Mutating a minibinder against an archaeal Brix domain protein

A tryptophan, one of a pair separated by a single glutamate on a short strand, is the most distinctive residue of this site on a Brix domain-containing protein from Candidatus Micrarchaeota. The site also takes in neighbouring strands, several loops and a helix that mixes hydrophobic and charged side chains. The binder is a helical minibinder of 78 residues. Every structure and outcome here comes from prediction, so the effects on binding are presumably fair estimates, but none has been measured.

Target sequence: MAVYITTSKNPSQKTKTLCKAFSKLLPGSLSENRGRKGIEQIFMRAKLLGKSRVMLVYETDSLPSRICFMKIKAHSWEWAGAEIAISKFRVFRIPAELPDEIAANGPRGKEFDVLFDFDKPEGEDFIELRCERKNLSFIHRGKKLMELVL

Starting binder: VSEEEFRDLFLYLLFDYANEQGLEPDDSDAEDERSPRASRASGAAHRKHREQLARRLAQKLSPDEIQAILAQAVRAAQ

In silico complex, binder last:
Amino acid sequence: MAVYITTSKNPSQKTKTLCKAFSKLLPGSLSENRGRKGIEQIFMRAKLLGKSRVMLVYETDSLPSRICFMKIKAHSWEWAGAEIAISKFRVFRIPAELPDEIAANGPRGKEFDVLFDFDKPEGEDFIELRCERKNLSFIHRGKKLMELVL
Amino acid sequence: VSEEEFRDLFLYLLFDYANEQGLEPDDSDAEDERSPRASRASGAAHRKHREQLARRLAQKLSPDEIQAILAQAVRAAQ
């Protein structure tokens, strides 16, 4: 699994902070500045980099407010049909070294597993994405690394 | 390398070059930002739109620039 992460054009610093945190917490992901790229350029960039999903963080009033996903196919793409609405987020201390696997669980675990296109972990040490109705939490060894209020 | 794969590679390199040069299509992609939820466009429609944008960008490039991009695509396809 691998996610290409970018933003709407001219993103705020808070949105950049969120994207940087995602790039540290989603194994195989890459965050890049939007620049002047349109949606079709984003598709082509993600496809060249071998990513299966694009994660686009959009803003309302200069705050990250929703995350949209593109499903990347061999010669096309489509919107995933579901979005993540964010009311706020908090980044805790993210260690420099984290496992390279992640697994979603909780009541909405299957929903986010599909949305992020996660692989099943093969090992025992992985980042937990705890998926509750109104909360997404990235957790490793019992420590919260980032939390999104939905 | 199939014809479709080569075309995709050429389009990628064209857009990448245009982005590095600060060139944009005459049409903005602002419509793509407004309504992701409302979009029902097919993969074929997205491909057609992408090719339209590429044609507009190519109109802003010199023949020498186009040839350079094409040569790069040929090398990458090998």

Each design is made from the baseline, the best binder so far, and compared with it. All mutations are in the binder. The first baseline is the starting sequence, which the prediction cannot place on the target with confidence.

Design 1. Y12T/L53H comes out behind in the prediction. It replaces an aromatic residue in the binder's first helix and a leucine in its third with more polar side chains. Neither this design nor the baseline docks reliably, so no contact can explain the result, and both mutations are dropped.

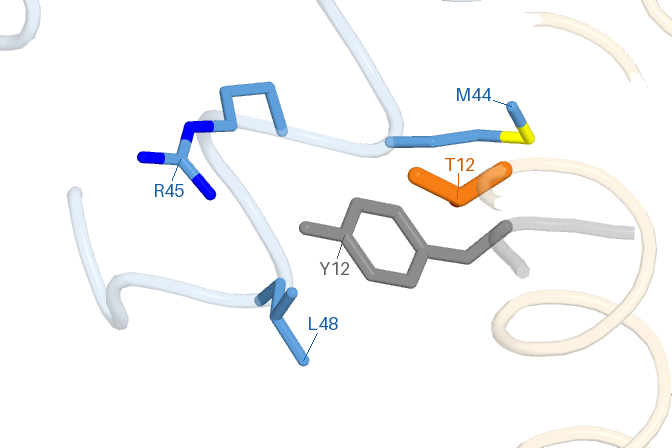
Y12T near target M44, R45 and L48, with the old side chain in gray, the new one in orange and target residues in blue. Throughout, dashed lines are the polar contacts of just the one model drawn; the text follows the consensus of the predictions, so the two can differ.

Design 2. Y12T/E24R/E33D/L53I also falls behind in the prediction. The same threonine now comes with a charge reversal in a loop, a shorter acid in the second helix and a β-branched residue in the third. Placement remains uncertain. Y12T is common to both setbacks, but it is not tested alone and cannot be singled out.

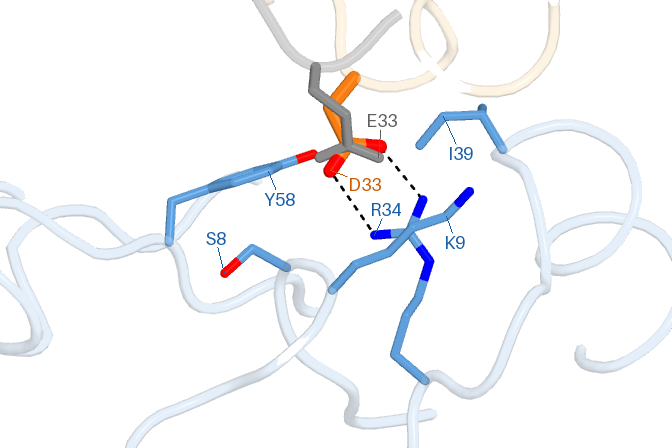
E33D with target S8, K9, R34, I39 and Y58.

Design 3. With E4K/F15S/D32Q/R47Y, the binder is predicted to come out behind the baseline. The mutations span all three helices, altering several charges and trading a phenyl ring for a small hydroxyl side chain. There is still no dependable interface to interpret, and the starting sequence stays.

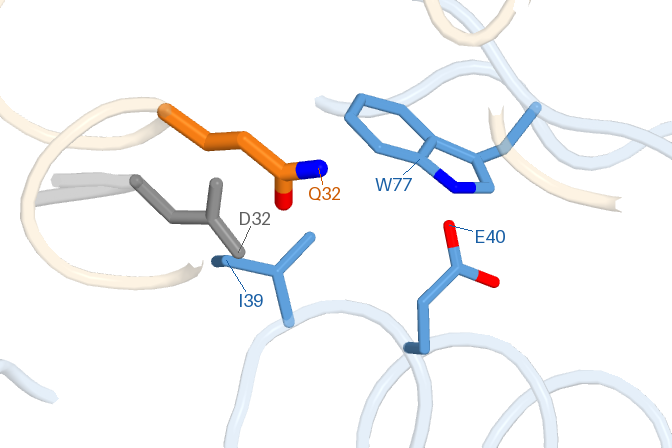
D32Q with target I39, E40 and W77.

Design 4. E4D/L11A ends up behind in the prediction. Both mutations shorten side chains in the first helix, one keeping its charge and the other giving up hydrophobic surface. The binder again has no settled position, which leaves the cause open, and neither is kept.

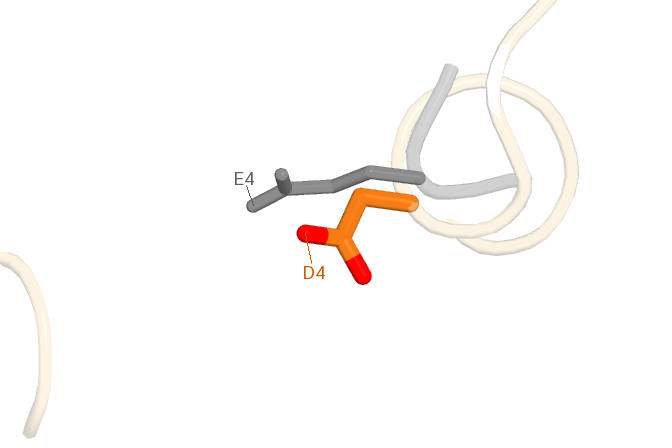
E4D, with the old binder laid onto the new pose and no target residue near enough to draw.

Design 5. L23I comes out ahead in the prediction and becomes the baseline. The binder now has an interpretable pose, yet I23, in the loop after the first helix, makes no consistent contact with the target. Contacts therefore do not explain the gain, though a β-branched side chain may restrict the loop and help position the helices. In this pose, binder F15 lies against target Q41 and M44, binder D8 pairs with target K47, and binder P36 rests on the target's strands.

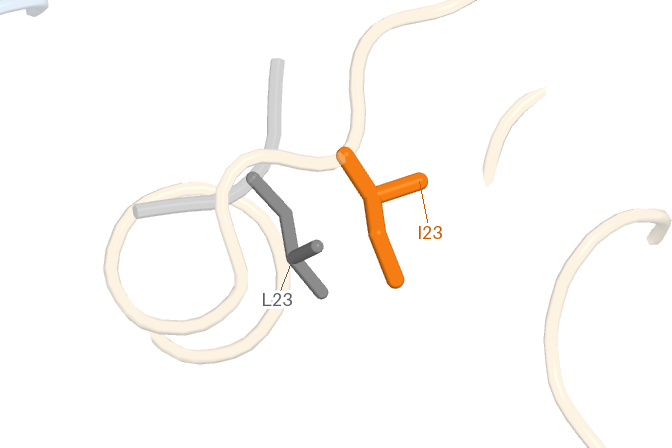
L23I, with no target residue near enough to draw.

Design 6. F15L puts the binder far behind in the prediction. The phenylalanine, in the first helix, covers Q41 and M44 on the target's helix, and with leucine the binder can no longer be placed confidently. As this is a single mutation, the loss belongs to position 15. Leucine is hydrophobic too, so the size or flat face of the ring probably matters. F15 stays.

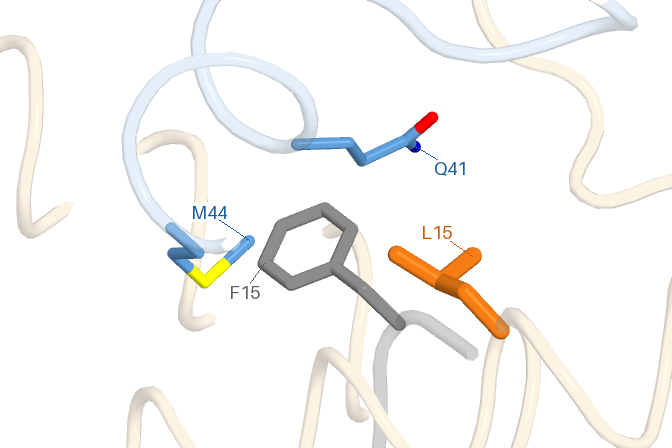
F15L with target Q41 and M44.

Design 7. E4A/D8E/D16E/R37Q comes out about level in the prediction. In the first helix, A4 only grazes target H75, where the glutamate had rested against it. E8 preserves the aspartate's salt bridge to target K47 and hydrogen bond to H75, and position 16 stays at the fringe of target Q41. In the second helix, Q37 exchanges the arginine's salt bridge with target E83 for a hydrogen bond, while removing a positive charge from beside target R66. These changes may be individually small or may cancel. The baseline is unchanged.

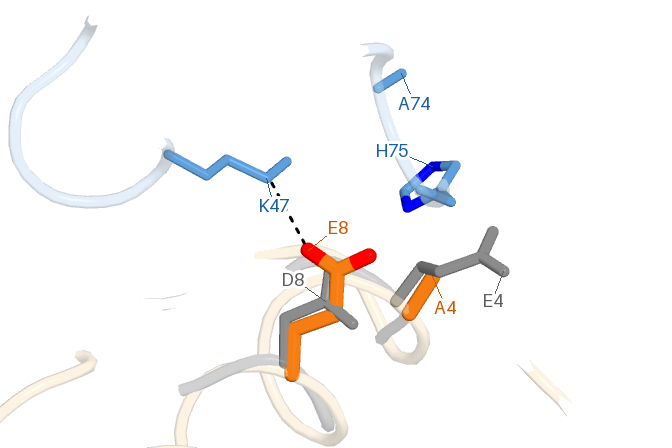
D8E and E4A with target K47, A74 and H75.

Design 8. E4N/P36Y lands far behind in the prediction. In the baseline, binder E4 lies against target H75, while P36 in the second helix sits on target Y58, C68 and W79 and hydrogen-bonds to W79 through its backbone. The mutant has no reliable pose. Since alanine at position 4 was tolerated in design 7, suspicion falls on the tyrosine, whose rigid ring may fit poorly there. The pair is not separated, and both are discarded.

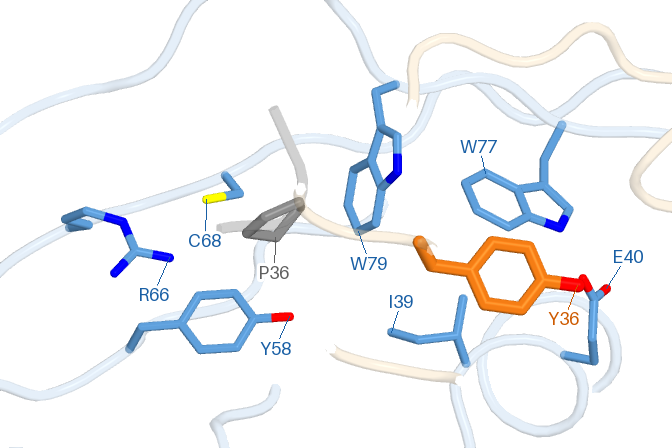
P36Y, laid onto the earlier design's pose, with target residues including Y58, C68, W77 and W79.

Design 9. D8I/D32E comes out far ahead in the prediction. Position 8 gives up its salt bridge to target K47 and hydrogen bond to H75, and the isoleucine instead nestles against target M44, K47 and L48. Nearby, binder L9 gains contact with target L48 and binder L11 with M44. In the second helix, D32 had no lasting contact, whereas the longer E32 reaches target G38 and I39 and hydrogen-bonds to the I39 backbone. Binder N19 also meets target R36. Some contacts go, including hydrogen bonds from binder Y12 to target R45 and from the binder's P36 backbone to target W79. Burying the hydrophobic face of the target's helix plausibly outweighs an exposed ion pair, but either mutation could drive the gain. Both enter the baseline.

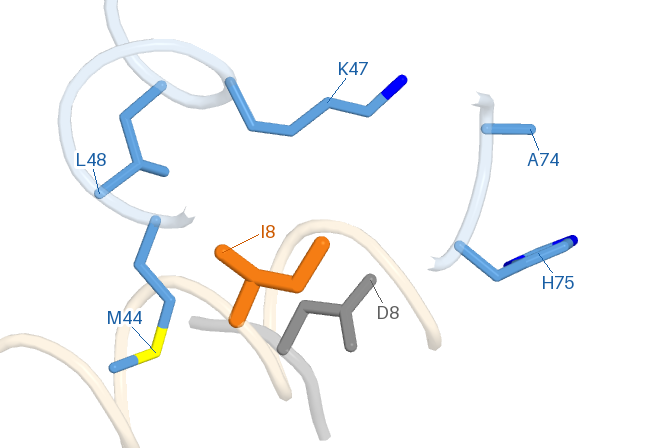
D8I with target M44, K47, L48, A74 and H75.

Design 10. S39G finishes roughly even with the baseline in the prediction. Serine and glycine alike only brush target W79 from the loop after the second helix, so the hydroxyl appears to add little. Binder E33 gains contact with target I39 and binder R37 forms a salt bridge with target E83, without a net benefit. The mutation is not carried forward.

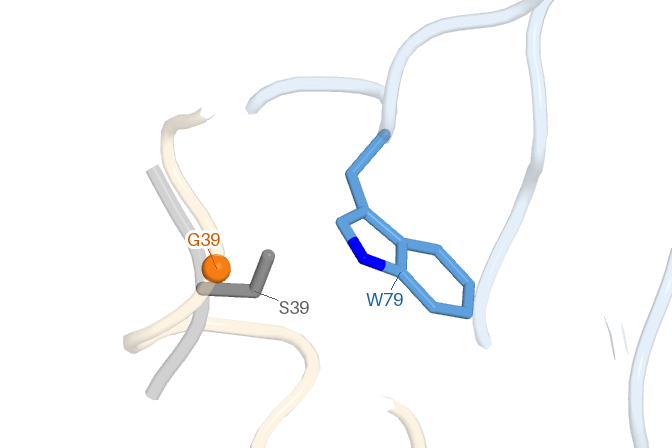
S39G with target W79.

Design 11. H49R leaves the prediction essentially unchanged. Neither side chain at this position in the third helix engages the target consistently, which fits a position that can accept a longer, charged residue at little cost. The baseline keeps H49.

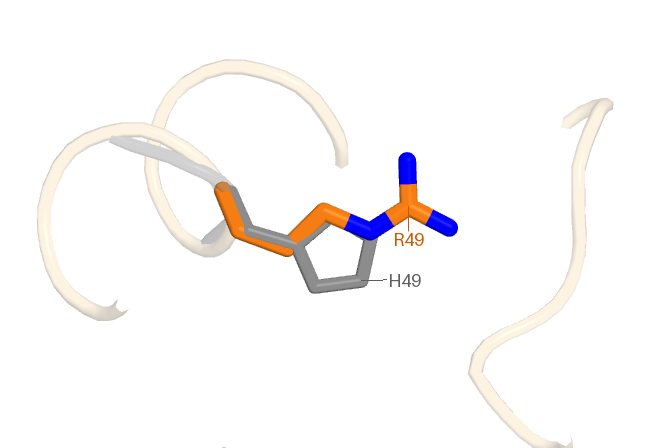
H49R, with no target residue near enough to draw.

Design 12. R7L/F15L/P36R/G43E comes out far behind in the prediction, and the pose shifts. Position 7 stays out of contact, and L15 still meets target Q41 and M44. Binder R36 keeps the proline's contacts with target C68 and W79, leaves E83 and adds a hydrogen bond to Y58. In the third helix, G43 had made backbone hydrogen bonds to target S76 and E78, but E43 merely skims H75 and S76. A side chain here may prevent the close approach that glycine allows. Binder I8 also slips off target K47 and L48 toward H75. F15L was costly alone, so the other mutations cannot be judged from this result. None is kept.

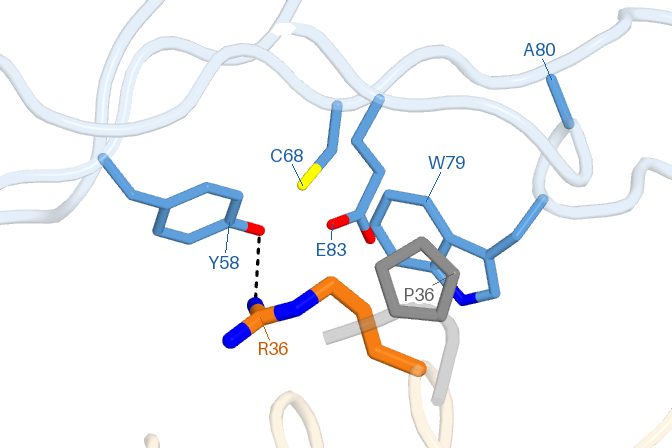
P36R with target Y58, C68, W79, A80 and E83.

Design 13. For L9I/P36R/H46Y/R50K the predicted result is also far behind. All four positions touch the target in the baseline. Binder L9 rests on target L48, and P36 on the strands. In the third helix, H46 lies against target W77 and hydrogen-bonds to its backbone. Binder R50 runs along target E40, F43 and M44, forming a salt bridge with E40 and a hydrogen bond to the H75 backbone. The mutant loses any dependable pose. Lysine may be unable to reproduce the arginine's reach and bonding, and tyrosine may be too long for the histidine's place, but no one mutation can be blamed. The baseline stands.

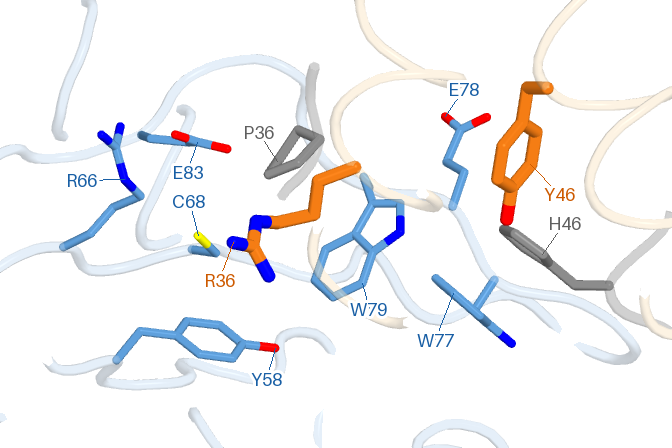
P36R and H46Y with target residues including Y58, W77, E78 and W79.

Design 14. E5D/D16E/P36R/S39G moves ahead in the prediction. D5 loses a marginal contact with target L48, E16 stays peripheral near target K37 and Q41, and G39 still grazes target W79. The larger change is binder R36, which lies across target Y58, C68 and W79, despite the like charge of target R66 nearby. Binder E32 moves off target G38 and hydrogen-bonds to Y58, and binder S35 hydrogen-bonds to W79. The hydrogen bond from binder E4 to target H75 and the contact of binder N19 with target R36 are lost. Arginine's flexible chain and flat guanidinium group can suit aromatic surfaces, making P36R a plausible contributor, although it is not isolated. Its presence here suggests that designs 12 and 13 suffered from their other mutations. All four join the baseline.

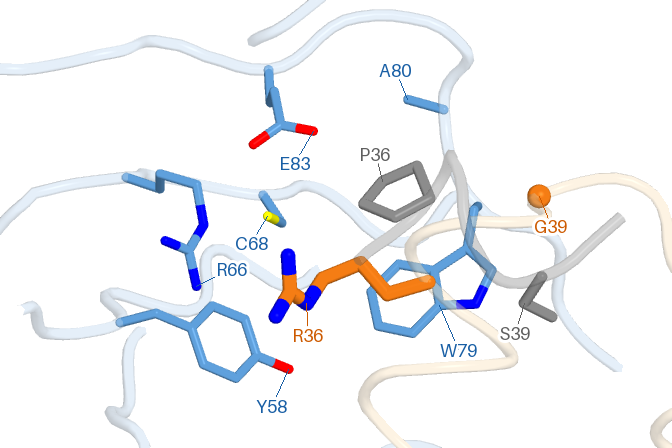
P36R and S39G with target residues including Y58, R66, C68 and W79.

Design 15. I8N/R50W drops far behind in the prediction. Binder I8 had covered target F43, M44, K47 and L48, while the polar asparagine reaches only M44. W50 touches target E40 but lacks the arginine's salt bridge, its hydrogen bond to the H75 backbone and its contacts with F43 and M44. Binder F15 also leaves target M44, and binder G43 loses its backbone hydrogen bonds. New contacts from binder D5 and H46 do not compensate. Both mutations uncover the same hydrophobic patch, so either could be responsible, and both are rejected.

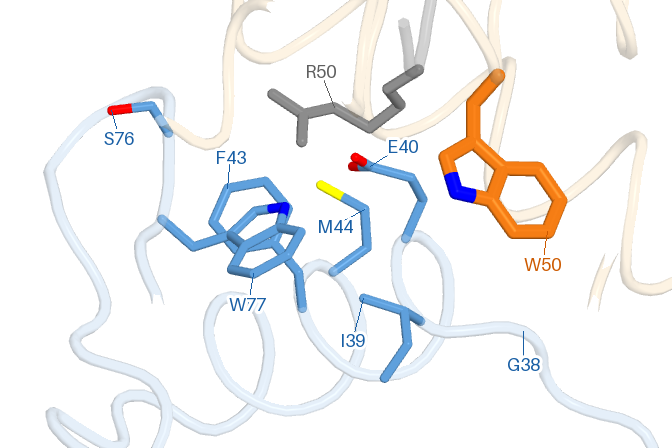
R50W with target residues including E40, F43, M44 and W77.

Design 16. F15L, applied to the present baseline, comes out far behind in the prediction. This time the binder stays docked and the leucine still touches target Q41 and M44, so the damage appears elsewhere. Binder I8 loses target L48, and binder G43 loses its hydrogen bonds to target S76 and E78. Binder D5 gains bonds to target K47 and H75, which do not make up the difference. The ring may help set how the whole binder sits, and F15 is retained.

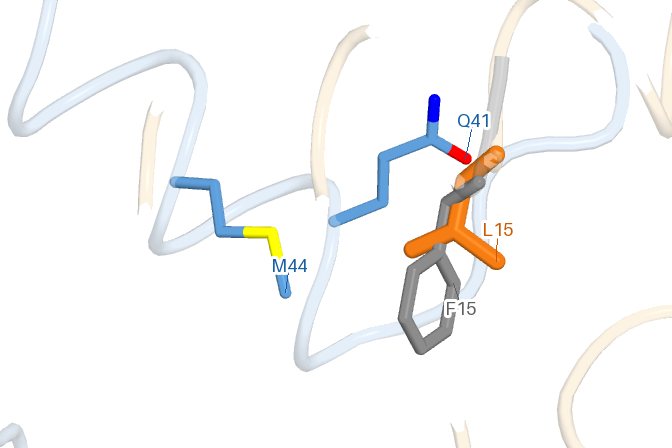
F15L with target Q41 and M44.

The best binder overall is design 14, which carries E5D/D8I/D16E/L23I/D32E/P36R/S39G relative to the start. It comes out far ahead of the starting sequence in the prediction, with a confidently modelled interface.

Final binder: VSEEDFRILFLYLLFEYANEQGIEPDDSDAEEERSRRAGRASGAAHRKHREQLARRLAQKLSPDEIQAILAQAVRAAQ

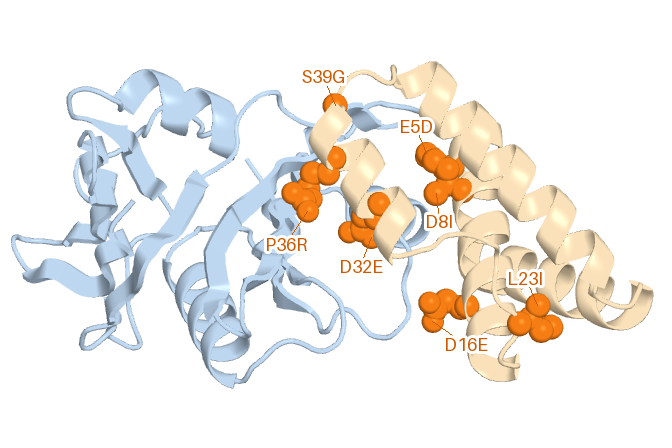
The final complex, with the target in pale blue, the binder in pale orange and the side chains that differ from the start as orange spheres.

On the target's helix, the predictions favor hydrophobic cover for F43, M44 and L48, supplied by binder I8, L9, L11, Y12 and F15. The clearest preference is for phenylalanine over leucine at position 15. Position 8 appears to want a nonpolar side chain, even with target K47 close enough for a salt bridge. Isoleucine at position 23 is favored too, although it makes no steady contact.

Along the target's H75 to E78 stretch, the predictions favor keeping binder G43 for close backbone contact, H46 against target W77, and R50 to link target E40 with the H75 backbone. On the strands, they favor a glutamate at binder position 32, which reaches target R34 and Y58, and an arginine at position 36 lying over target Y58, C68 and W79. These preferences rest on combined mutations and are less certain.

Binder positions 39 and 49 tolerate the substitutions tried. The changes to avoid, as far as the predictions go, are shrinking F15 and, more tentatively, making position 8 polar, adding a side chain at 43, placing tyrosine at 36 or replacing H46 or R50.